# Side-chain chemistry at an antibody interface with a Uma2 family endonuclease

The target is a Uma2 family endonuclease from Cyanophyceae, possibly a single domain of the full protein. Its site combines a helical face with a proline-rich loop and neighbouring residues, and the binder is an antibody Fv. All structures and binding effects described here, however plausible, are computed and not measured.

Target sequence: MVEIISPGQSFEAMTQKALDYLTAGVERVWIIGDRHRSLTIFAPDRPPLTYQGDQLVEDDLLPQLSFTVNELFAKAKV

Starting design: VH: EVQLQQSGAELVRPGALVKLSCKASGFTDTNLVIHWVKQRPEQGLEWIGRIYLKRGRIIYDPKFQGKASITADTSSNTAYLQLSSLTSEDTAVYYCARFALTRKGYALDYWGQGTSVTVSS VL: DIQMTQSPASLSVSVGETVTITCRASENINKFLAWYQQKQGKSPQLLVYAASNLADGVPSRFSGSGSGTQYSLKINSLQSEDFGNYYCQHLYNSPYYTFGGGTKLEIK

Co-folded model of the target and the binder:
Amino acid sequence: MVEIISPGQSFEAMTQKALDYLTAGVERVWIIGDRHRSLTIFAPDRPPLTYQGDQLVEDDLLPQLSFTVNELFAKAKV
Amino acid sequence: EVQLQQSGAELVRPGALVKLSCKASGFTDTNLVIHWVKQRPEQGLEWIGRIYLKRGRIIYDPKFQGKASITADTSSNTAYLQLSSLTSEDTAVYYCARFALTRKGYALDYWGQGTSVTVSS
Amino acid sequence: DIQMTQSPASLSVSVGETVTITCRASENINKFLAWYQQKQGKSPQLLVYAASNLADGVPSRFSGSGSGTQYSLKINSLQSEDFGNYYCQHLYNSPYYTFGGGTKLEIK
């Protein structure tokens, strides 16, 4: 299960939500930072990683998913 | 009672191979993640890598790629660190540590007692 | 890679004094920092996680603080059992979780 946290709160508040989700058994939490155009991914087995620009996002939990952060924001028209 | 029990001291020759073990017991969660850390005499801590036992995912520091091989046996909750082509630079104490996720954050909250490896010529 | 610069490398102090050890990260680590104590001949032990949270059983004379790139561990009213080595470690935005170089705390 992947949970997505959109902007509208401080990074500290979104981080606390992410840790709460993970301790409740969620396998991935995505925090989208629209001001910095970033994606931060939290997991239970490793500390968070932040991706930006043309950095490639891949995750063995979602093996068919491969994209850049720029592609993510281009698709997030809705 | 949480415990990480490491295998005994090793005295080995250059060029040899050694396999160290770290048995976890008393942990209640099923998401065990074990990190390996090297400490040469009178030196600091060097992070080697880690394994997520549930899914078998391994990450190494690039400095240890080709030197270290991390494996695990999920049925016995045991992680292993194999060191190959040993040289005097590999003489160190090797620690395993449990990676913890809490509501407040991440840390290495339990450490094994360490395994001394001595590479003698 | 995130570099951790720990200072001082060594410190000679007396029992009862107050000590501050610092760690600087090469980039923002958003308080994902842990402190460990290693007494001579022993394994490291967790003191502080998430910059400011004391691990279970750690005396209240220890405190951690900091944000962004700069973090500190403070020991008030130093006790004889506090001598040893101290290490910081970042746990943020890197596949590799490097340690600071360490601080050796010695009795004066």

Numbering is sequential along each chain. Binder residues carry the label VH or VL, and unlabelled residues belong to the target.

In the starting model, VH Phe99 and VH Tyr106 lie against the target loop that runs from Ala43 to Pro48, while VH arginines pair with Glu27, Asp45 and Asp60. VH Leu101 and VL residues 30 to 32 meet the helix, and VL Asn93 reaches the strand at Thr50. Each mutant is made from, and compared with, the best design so far, called the working design.

## VH Tyr52→Ile, Leu101→Asp and Tyr106→Trp

With VH Tyr52→Ile, Leu101→Asp and Tyr106→Trp, the Fv is a far poorer predicted binder. Originally VH Tyr52 touches Asp45, VH Leu101 covers Leu22, Thr23 and Pro44, and VH Tyr106 hydrogen-bonds to the Ala43 backbone. The mutant cannot be placed reliably, so its contacts are unknown, but a charge on a largely nonpolar patch and the loss of the bonding hydroxyl are both plausible costs.

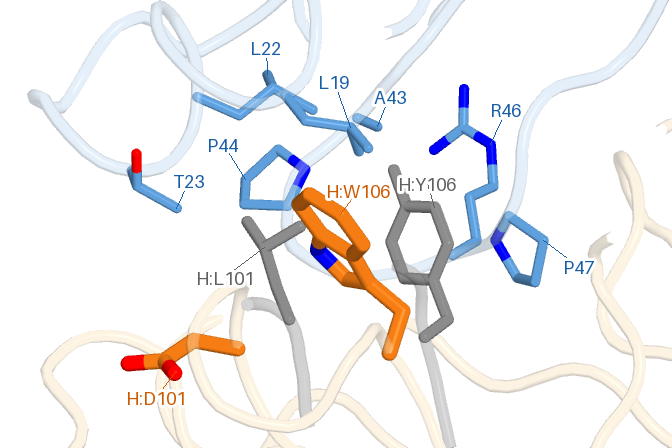
VH Tyr106→Trp and Leu101→Asp are overlaid on the earlier pose near Leu22, Ala43 and Pro44, with old side chains gray, new ones orange and target residues blue. Dashes in these pictures mark polar contacts in a single prediction; the text counts only contacts that most of the models share.

## VH Thr102→His and VL Tyr97→Asp

Together, VH Thr102→His and VL Tyr97→Asp are predicted to strengthen binding. The threonine only grazes Leu19 and Thr23, and the histidine has no lasting contact, while the aspartate touches Pro47 as the tyrosine does. VH Arg50 now rests against Arg46 without their charges lying close, although VH Leu101 loses Thr23 and Pro44. The new acid may ease a crowding of positive charge, but neither mutation is tested alone. Both enter the working design.

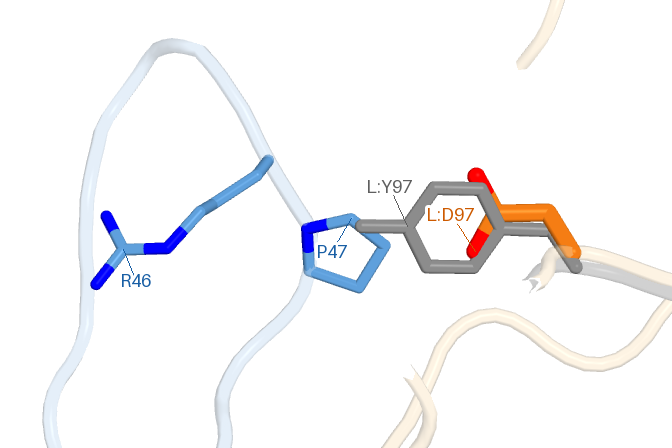
VL Tyr97→Asp is shown beside Arg46 and Pro47.

## VL Tyr92→Ala and Asn93→Leu

The pair VL Tyr92→Ala and Asn93→Leu is predicted to weaken binding greatly. The alanine still touches Pro48 but lacks the hydrogen bond that the tyrosine makes to Thr50 in the working design. The leucine contacts Phe11, giving up the asparagine's bonds to the Pro48 and Thr50 backbones. Losing this polar attachment to the strand probably explains the decline.

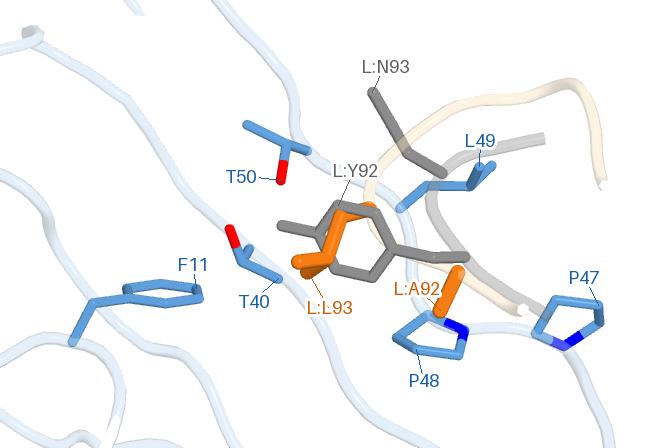
VL Asn93→Leu and Tyr92→Ala appear with Phe11, Pro48 and Thr50.

## VH Arg57→Asn and Arg103→Asn with VL Asn93→Val

By the model, a mutant carrying VH Arg57→Asn, VH Arg103→Asn and VL Asn93→Val is much less likely to bind. No dependable pose emerges. A neutral asparagine cannot reproduce the salt bridges from VH Arg57 to Asp45 and Asp60, and valine has no polar side chain to offer Thr50. VH Arg103 bonds to Gln16 through its own backbone, so the effect of replacing it is harder to infer.

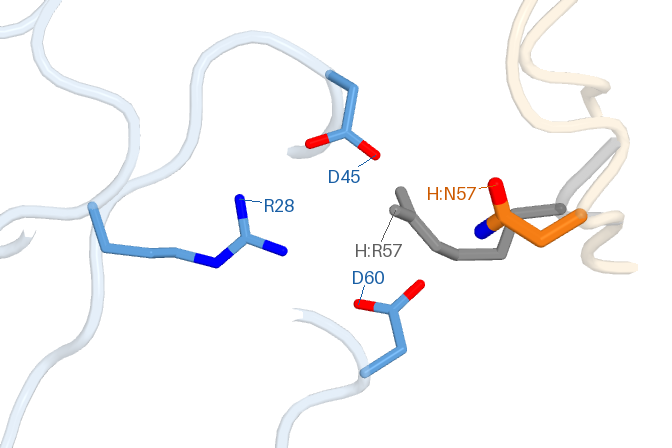
VH Arg57→Asn is superimposed on the earlier pose among Arg28, Asp45 and Asp60.

## VH Leu101→Tyr with VL Leu91→Gln and Asp97→Phe

Combining VH Leu101→Tyr with VL Leu91→Gln and Asp97→Phe is expected to give a much weaker binder. Yet the tyrosine adds a bond to the Leu22 backbone, the phenylalanine reaches Arg46, and VH Arg50 gains a salt bridge to Asp45. Against these gains, VL Gln91 only brushes Pro47, where the leucine sits firmly, and VH Phe99 loses that proline too. Poorer coverage of Pro47 or removal of the acid may outweigh the new bonds.

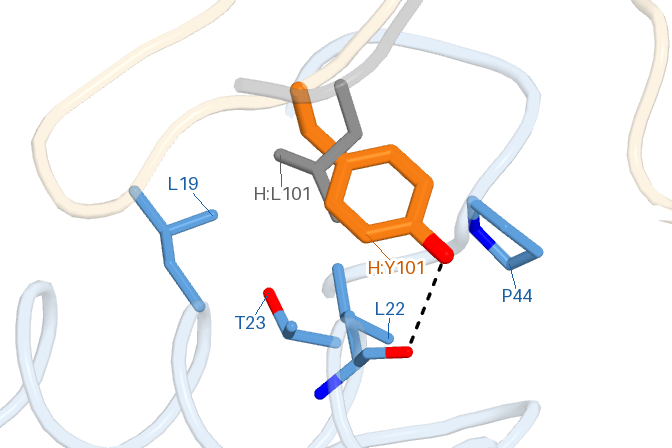
VH Leu101→Tyr is drawn with Leu22, Thr23 and Pro44.

## VH Val33→His and Arg50→Tyr

Predicted binding is essentially unchanged by VH Val33→His and Arg50→Tyr. The histidine takes over the valine's contact with Asp45, while the tyrosine has less contact with Arg46 than the arginine does. VH Arg57 gains a bond to the Asp45 backbone, and VL Asp97 leaves Pro47. Arginine thus seems dispensable at VH position 50, although neither mutation is adopted.

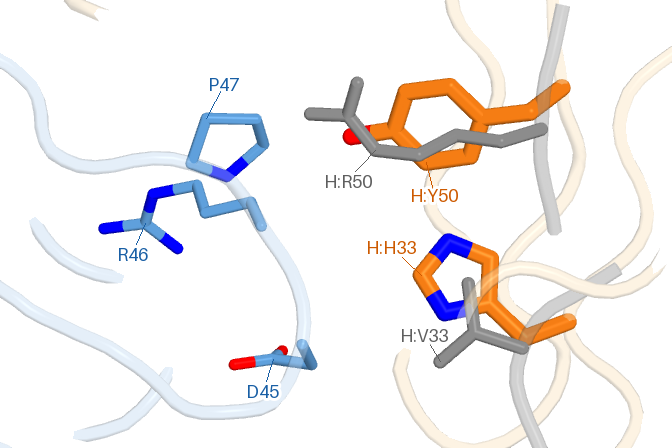
VH Arg50→Tyr and Val33→His are shown near Asp45, Arg46 and Pro47.

## VH Val33→Ile and VL Leu91→Ile

The mutations VH Val33→Ile and VL Leu91→Ile yield a poorer predicted binder. The two positions keep their respective partners, Asp45 and Pro47, but VH Phe99 and VH Tyr106 both lose contact with Pro47. Even conservative changes of shape may therefore unsettle the aromatic rings around the target loop.

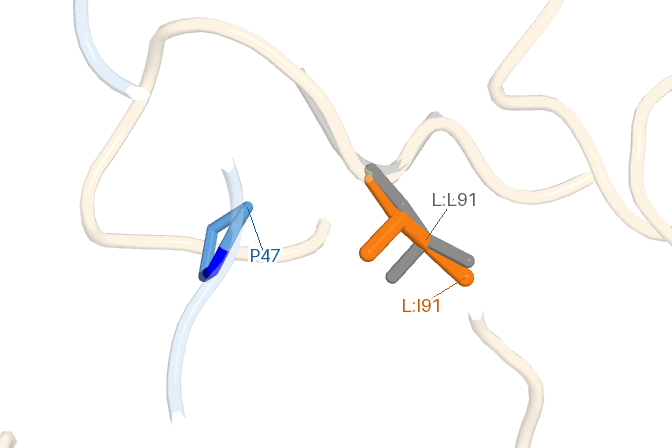
VL Leu91→Ile appears next to Pro47.

## VH Phe99→Trp and Gly105→Thr with VL Ser94→Asp

Introducing VH Phe99→Trp, VH Gly105→Thr and VL Ser94→Asp is predicted to weaken binding. The tryptophan retains the contacts with Asp45, Arg46 and Pro47, the threonine settles against Leu19, and the aspartate stays peripheral. Elsewhere VH Asn31 gains contacts, but VH Val33 loses Asp45, VH Leu101 loses Leu22 and VH Arg103 loses its bond to Gln16. The added bulk appears to shift the fit.

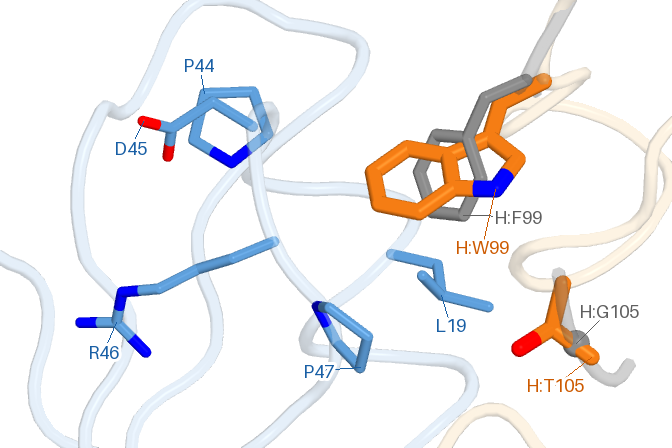
VH Phe99→Trp and Gly105→Thr are shown near Leu19, Asp45 and Pro47, with the old binder overlaid on the new pose.

## VH Phe99→Tyr, Leu101→Ala and Arg103→Gly

A far weaker binder is expected from VH Phe99→Tyr, Leu101→Ala and Arg103→Gly. The tyrosine bonds to the Arg46 backbone but lacks the phenylalanine's contacts with Asp45 and Pro47. The alanine touches Pro44 in place of Leu22, and the glycine no longer bonds to Gln16. The hold on both helix and loop seems to loosen, despite a new salt bridge from VH Lys54 to Glu27.

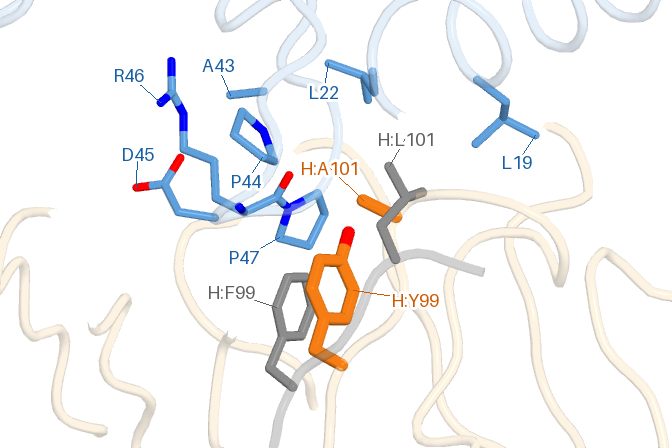
VH Phe99→Tyr and Leu101→Ala are drawn with Leu22, Pro44, Arg46 and Pro47.

## VH Val33→Ile and VL Lys31→Pro

Pairing VH Val33→Ile with VL Lys31→Pro makes the Fv far less likely to bind, by the model. The isoleucine still meets Asp45, but the proline forfeits the lysine's salt bridge to Glu12 and merely skims Thr15. VL Asn30 also parts from Phe11, VL Asn93 fits less closely against Thr50, and VH Tyr106 loses Pro47. Besides removing a charge, proline may distort its own loop.

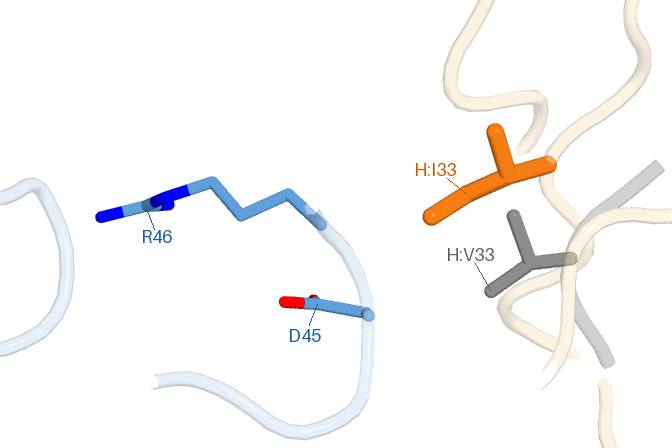
VH Val33→Ile is shown beside Asp45 and Arg46.

## VH Phe99→Trp, Arg103→Asp and Tyr106→Lys

The mutant with VH Phe99→Trp, Arg103→Asp and Tyr106→Lys is a much poorer predicted binder. Its position on the target is uncertain. In the working design, the two aromatic rings together cover Leu19 and the stretch from Asp45 to Pro48, while VH Arg103 bonds to Gln16. A flexible, charged lysine is probably ill suited to replace a ring against leucine and proline.

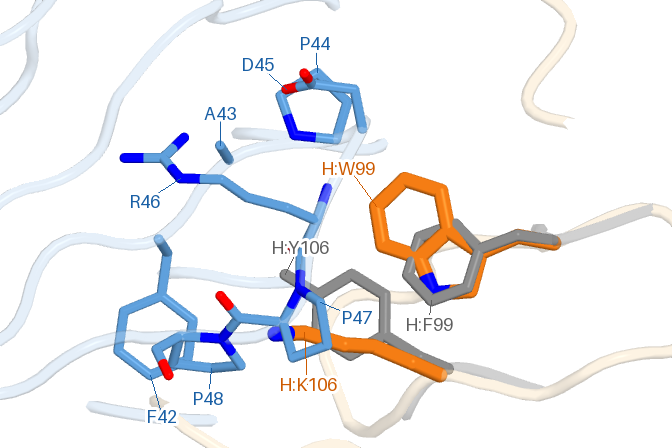
VH Tyr106→Lys and Phe99→Trp are laid over the earlier pose along Phe42 to Pro48.

## VH Arg55→Tyr and Ala107→Val with VL Leu91→Met

The set VH Arg55→Tyr, VH Ala107→Val and VL Leu91→Met is predicted to weaken binding. The arginine's salt bridge to Glu27 disappears, and the tyrosine finds no stable partner. VH position 107 has no persistent target contact in either form, and the methionine keeps Pro47, although VL Asp97 loses it. The missing charge pair is the simplest candidate explanation.

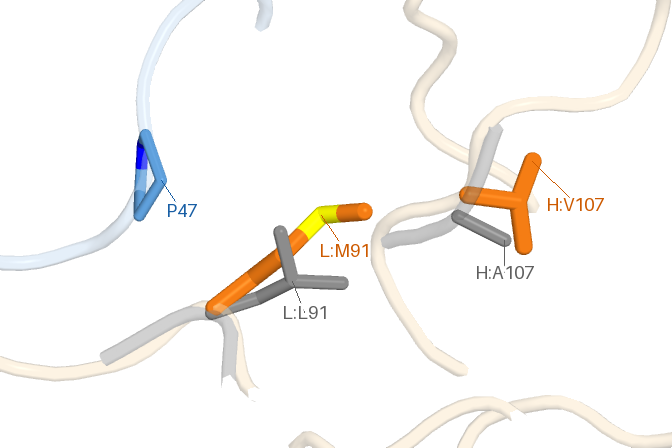
VL Leu91→Met and VH Ala107→Val appear with Pro47.

## VH Arg57→Tyr and Leu101→Arg

After VH Arg57→Tyr and Leu101→Arg, the Fv is expected to be a weaker binder. The tyrosine lies against Asp60 and avoids the like-charge approach to Arg28, but sacrifices the salt bridges to Asp45 and Asp60. VH Arg101 keeps Leu22 and bonds to the Pro44 backbone, while VH Tyr106 loses its bond to Ala43. The charge of VH Arg50 also returns close to Arg46, so the electrostatic balance probably worsens.

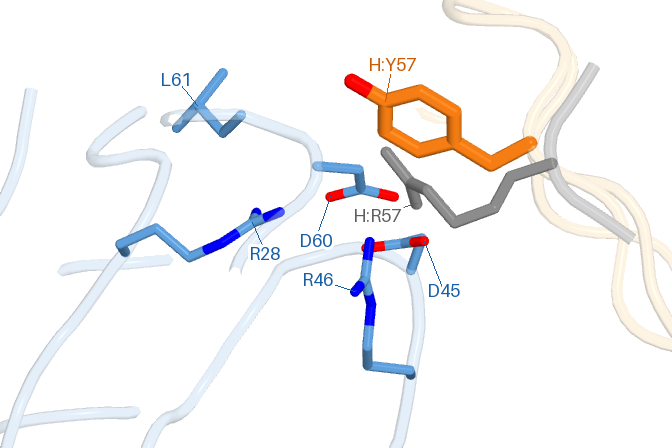
VH Arg57→Tyr is shown among Arg28, Asp45 and Asp60.

## VH Leu101→Ser and Tyr106→Asp

By the model, VH Leu101→Ser and Tyr106→Asp leave the Fv much less likely to bind. The original side chains cover Leu22, Leu19, Pro47 and Pro48, whereas the mutant has no trustworthy placement. Small polar residues presumably cannot shield this nonpolar surface, and burying an aspartate there would be costly.

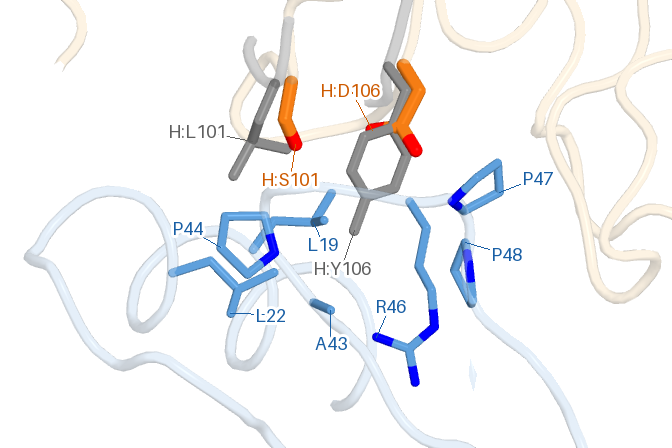
VH Tyr106→Asp and Leu101→Ser are overlaid on the earlier pose near Leu19, Leu22, Pro47 and Pro48.

## VH Arg50→Ser with VL Asn30→Ile and Asn93→Gln

The combination of VH Arg50→Ser with VL Asn30→Ile and Asn93→Gln produces a better predicted binder. The serine withdraws from Arg46, removing a positive charge from its neighbourhood. The isoleucine keeps Phe11 and extends to Thr15, bringing a nonpolar surface to the helix. The longer glutamine preserves the bonds to the Pro48 and Thr50 backbones, touches Leu49 and bonds to the Thr50 side chain.

In exchange, VL Tyr92 loses its bond to Thr50, VL Phe32 leaves Phe42 and VL Leu91 leaves Pro47. Each mutation could plausibly help, but their shares cannot be separated. All three join the working design.

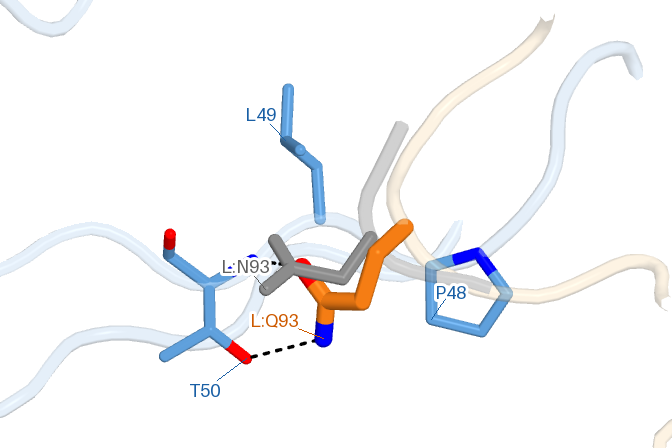
VL Asn93→Gln is drawn alongside Pro48, Leu49 and Thr50.

## VH Tyr106→Phe and VL Gln93→Phe

Making VH Tyr106→Phe and VL Gln93→Phe is predicted to weaken binding sharply. Without its hydroxyl, the VH ring still touches Leu19 and Pro48 but loses the Ala43 bond and its contacts with Arg46 and Pro47. VL Phe93 makes only glancing contact from Pro48 to Thr50, with none of the glutamine's hydrogen bonds. Nonpolar bulk seems unable to replace the polar anchoring at one or both positions.

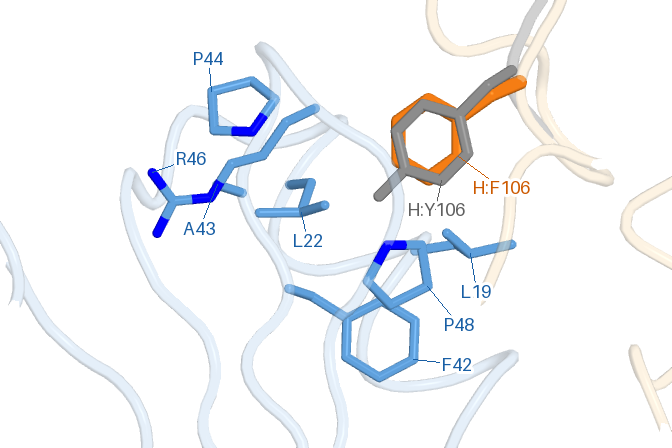
VH Tyr106→Phe is shown with Leu19, Ala43, Arg46 and Pro48.

## VH Leu101→Ile and Tyr106→Arg

A far poorer predicted binder results from VH Leu101→Ile and Tyr106→Arg. In the working design, the leucine covers Leu22, Thr23 and Pro44, and the tyrosine spans Leu19 and the target loop. The mutant's pose is too uncertain to interpret, but an arginine in the tyrosine's place would bring a positive charge near Arg46 and onto a largely nonpolar surface.

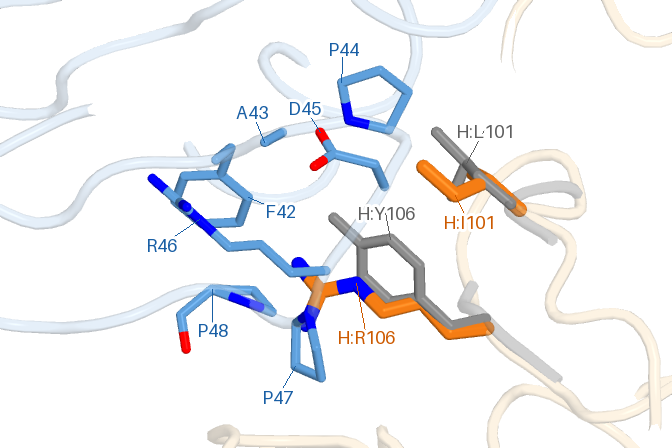
VH Tyr106→Arg and Leu101→Ile are superimposed on the earlier pose along Phe42 to Pro48.

## The final design and what the predictions favor

The best design overall carries VH Arg50→Ser and Thr102→His together with VL Asn30→Ile, Asn93→Gln and Tyr97→Asp. It is a better predicted binder than the starting design, and its interface is modelled with confidence.

Final design: VH: EVQLQQSGAELVRPGALVKLSCKASGFTDTNLVIHWVKQRPEQGLEWIGSIYLKRGRIIYDPKFQGKASITADTSSNTAYLQLSSLTSEDTAVYYCARFALHRKGYALDYWGQGTSVTVSS VL: DIQMTQSPASLSVSVGETVTITCRASENIIKFLAWYQQKQGKSPQLLVYAASNLADGVPSRFSGSGSGTQYSLKINSLQSEDFGNYYCQHLYQSPYDTFGGGTKLEIK

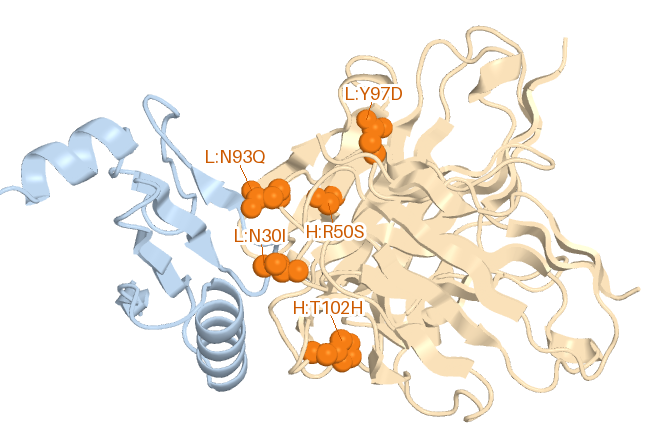
The whole final complex is shown with the target pale blue, the binder pale orange and the side chains that differ from the start as orange spheres.

Because every mutant combines mutations, preferences at single positions remain inferences. At the centre, the predictions favor closely fitted rings and a nonpolar neighbour: VH Tyr106 against Leu19, Pro47 and Pro48 with a bond to the Ala43 backbone, VH Phe99 along Asp45 to Pro47, and VH Leu101 over Leu22. Every mutant lacking VH Tyr106 is a far poorer predicted binder.

Around this centre, they favor positive side chains facing the target's acids, with VH Arg55 at Glu27, VH Arg57 at Asp45 and Asp60, and VL Lys31 at Glu12. Near Arg46 and Pro47, by contrast, the favored design has a small neutral VH Ser50 and an acidic VL Asp97. The helix accepts nonpolar VL Ile30 and VL Phe32 and a backbone bond from VH Arg103, while the strand at Thr50 suits an amide at VL position 93, glutamine in the best combination.

The predictions disfavor charged or small residues at VH positions 101 and 106, hydrophobic residues at VL position 93, removal of the outer salt bridges, and changes of shape that draw the VH aromatic rings away from Pro47.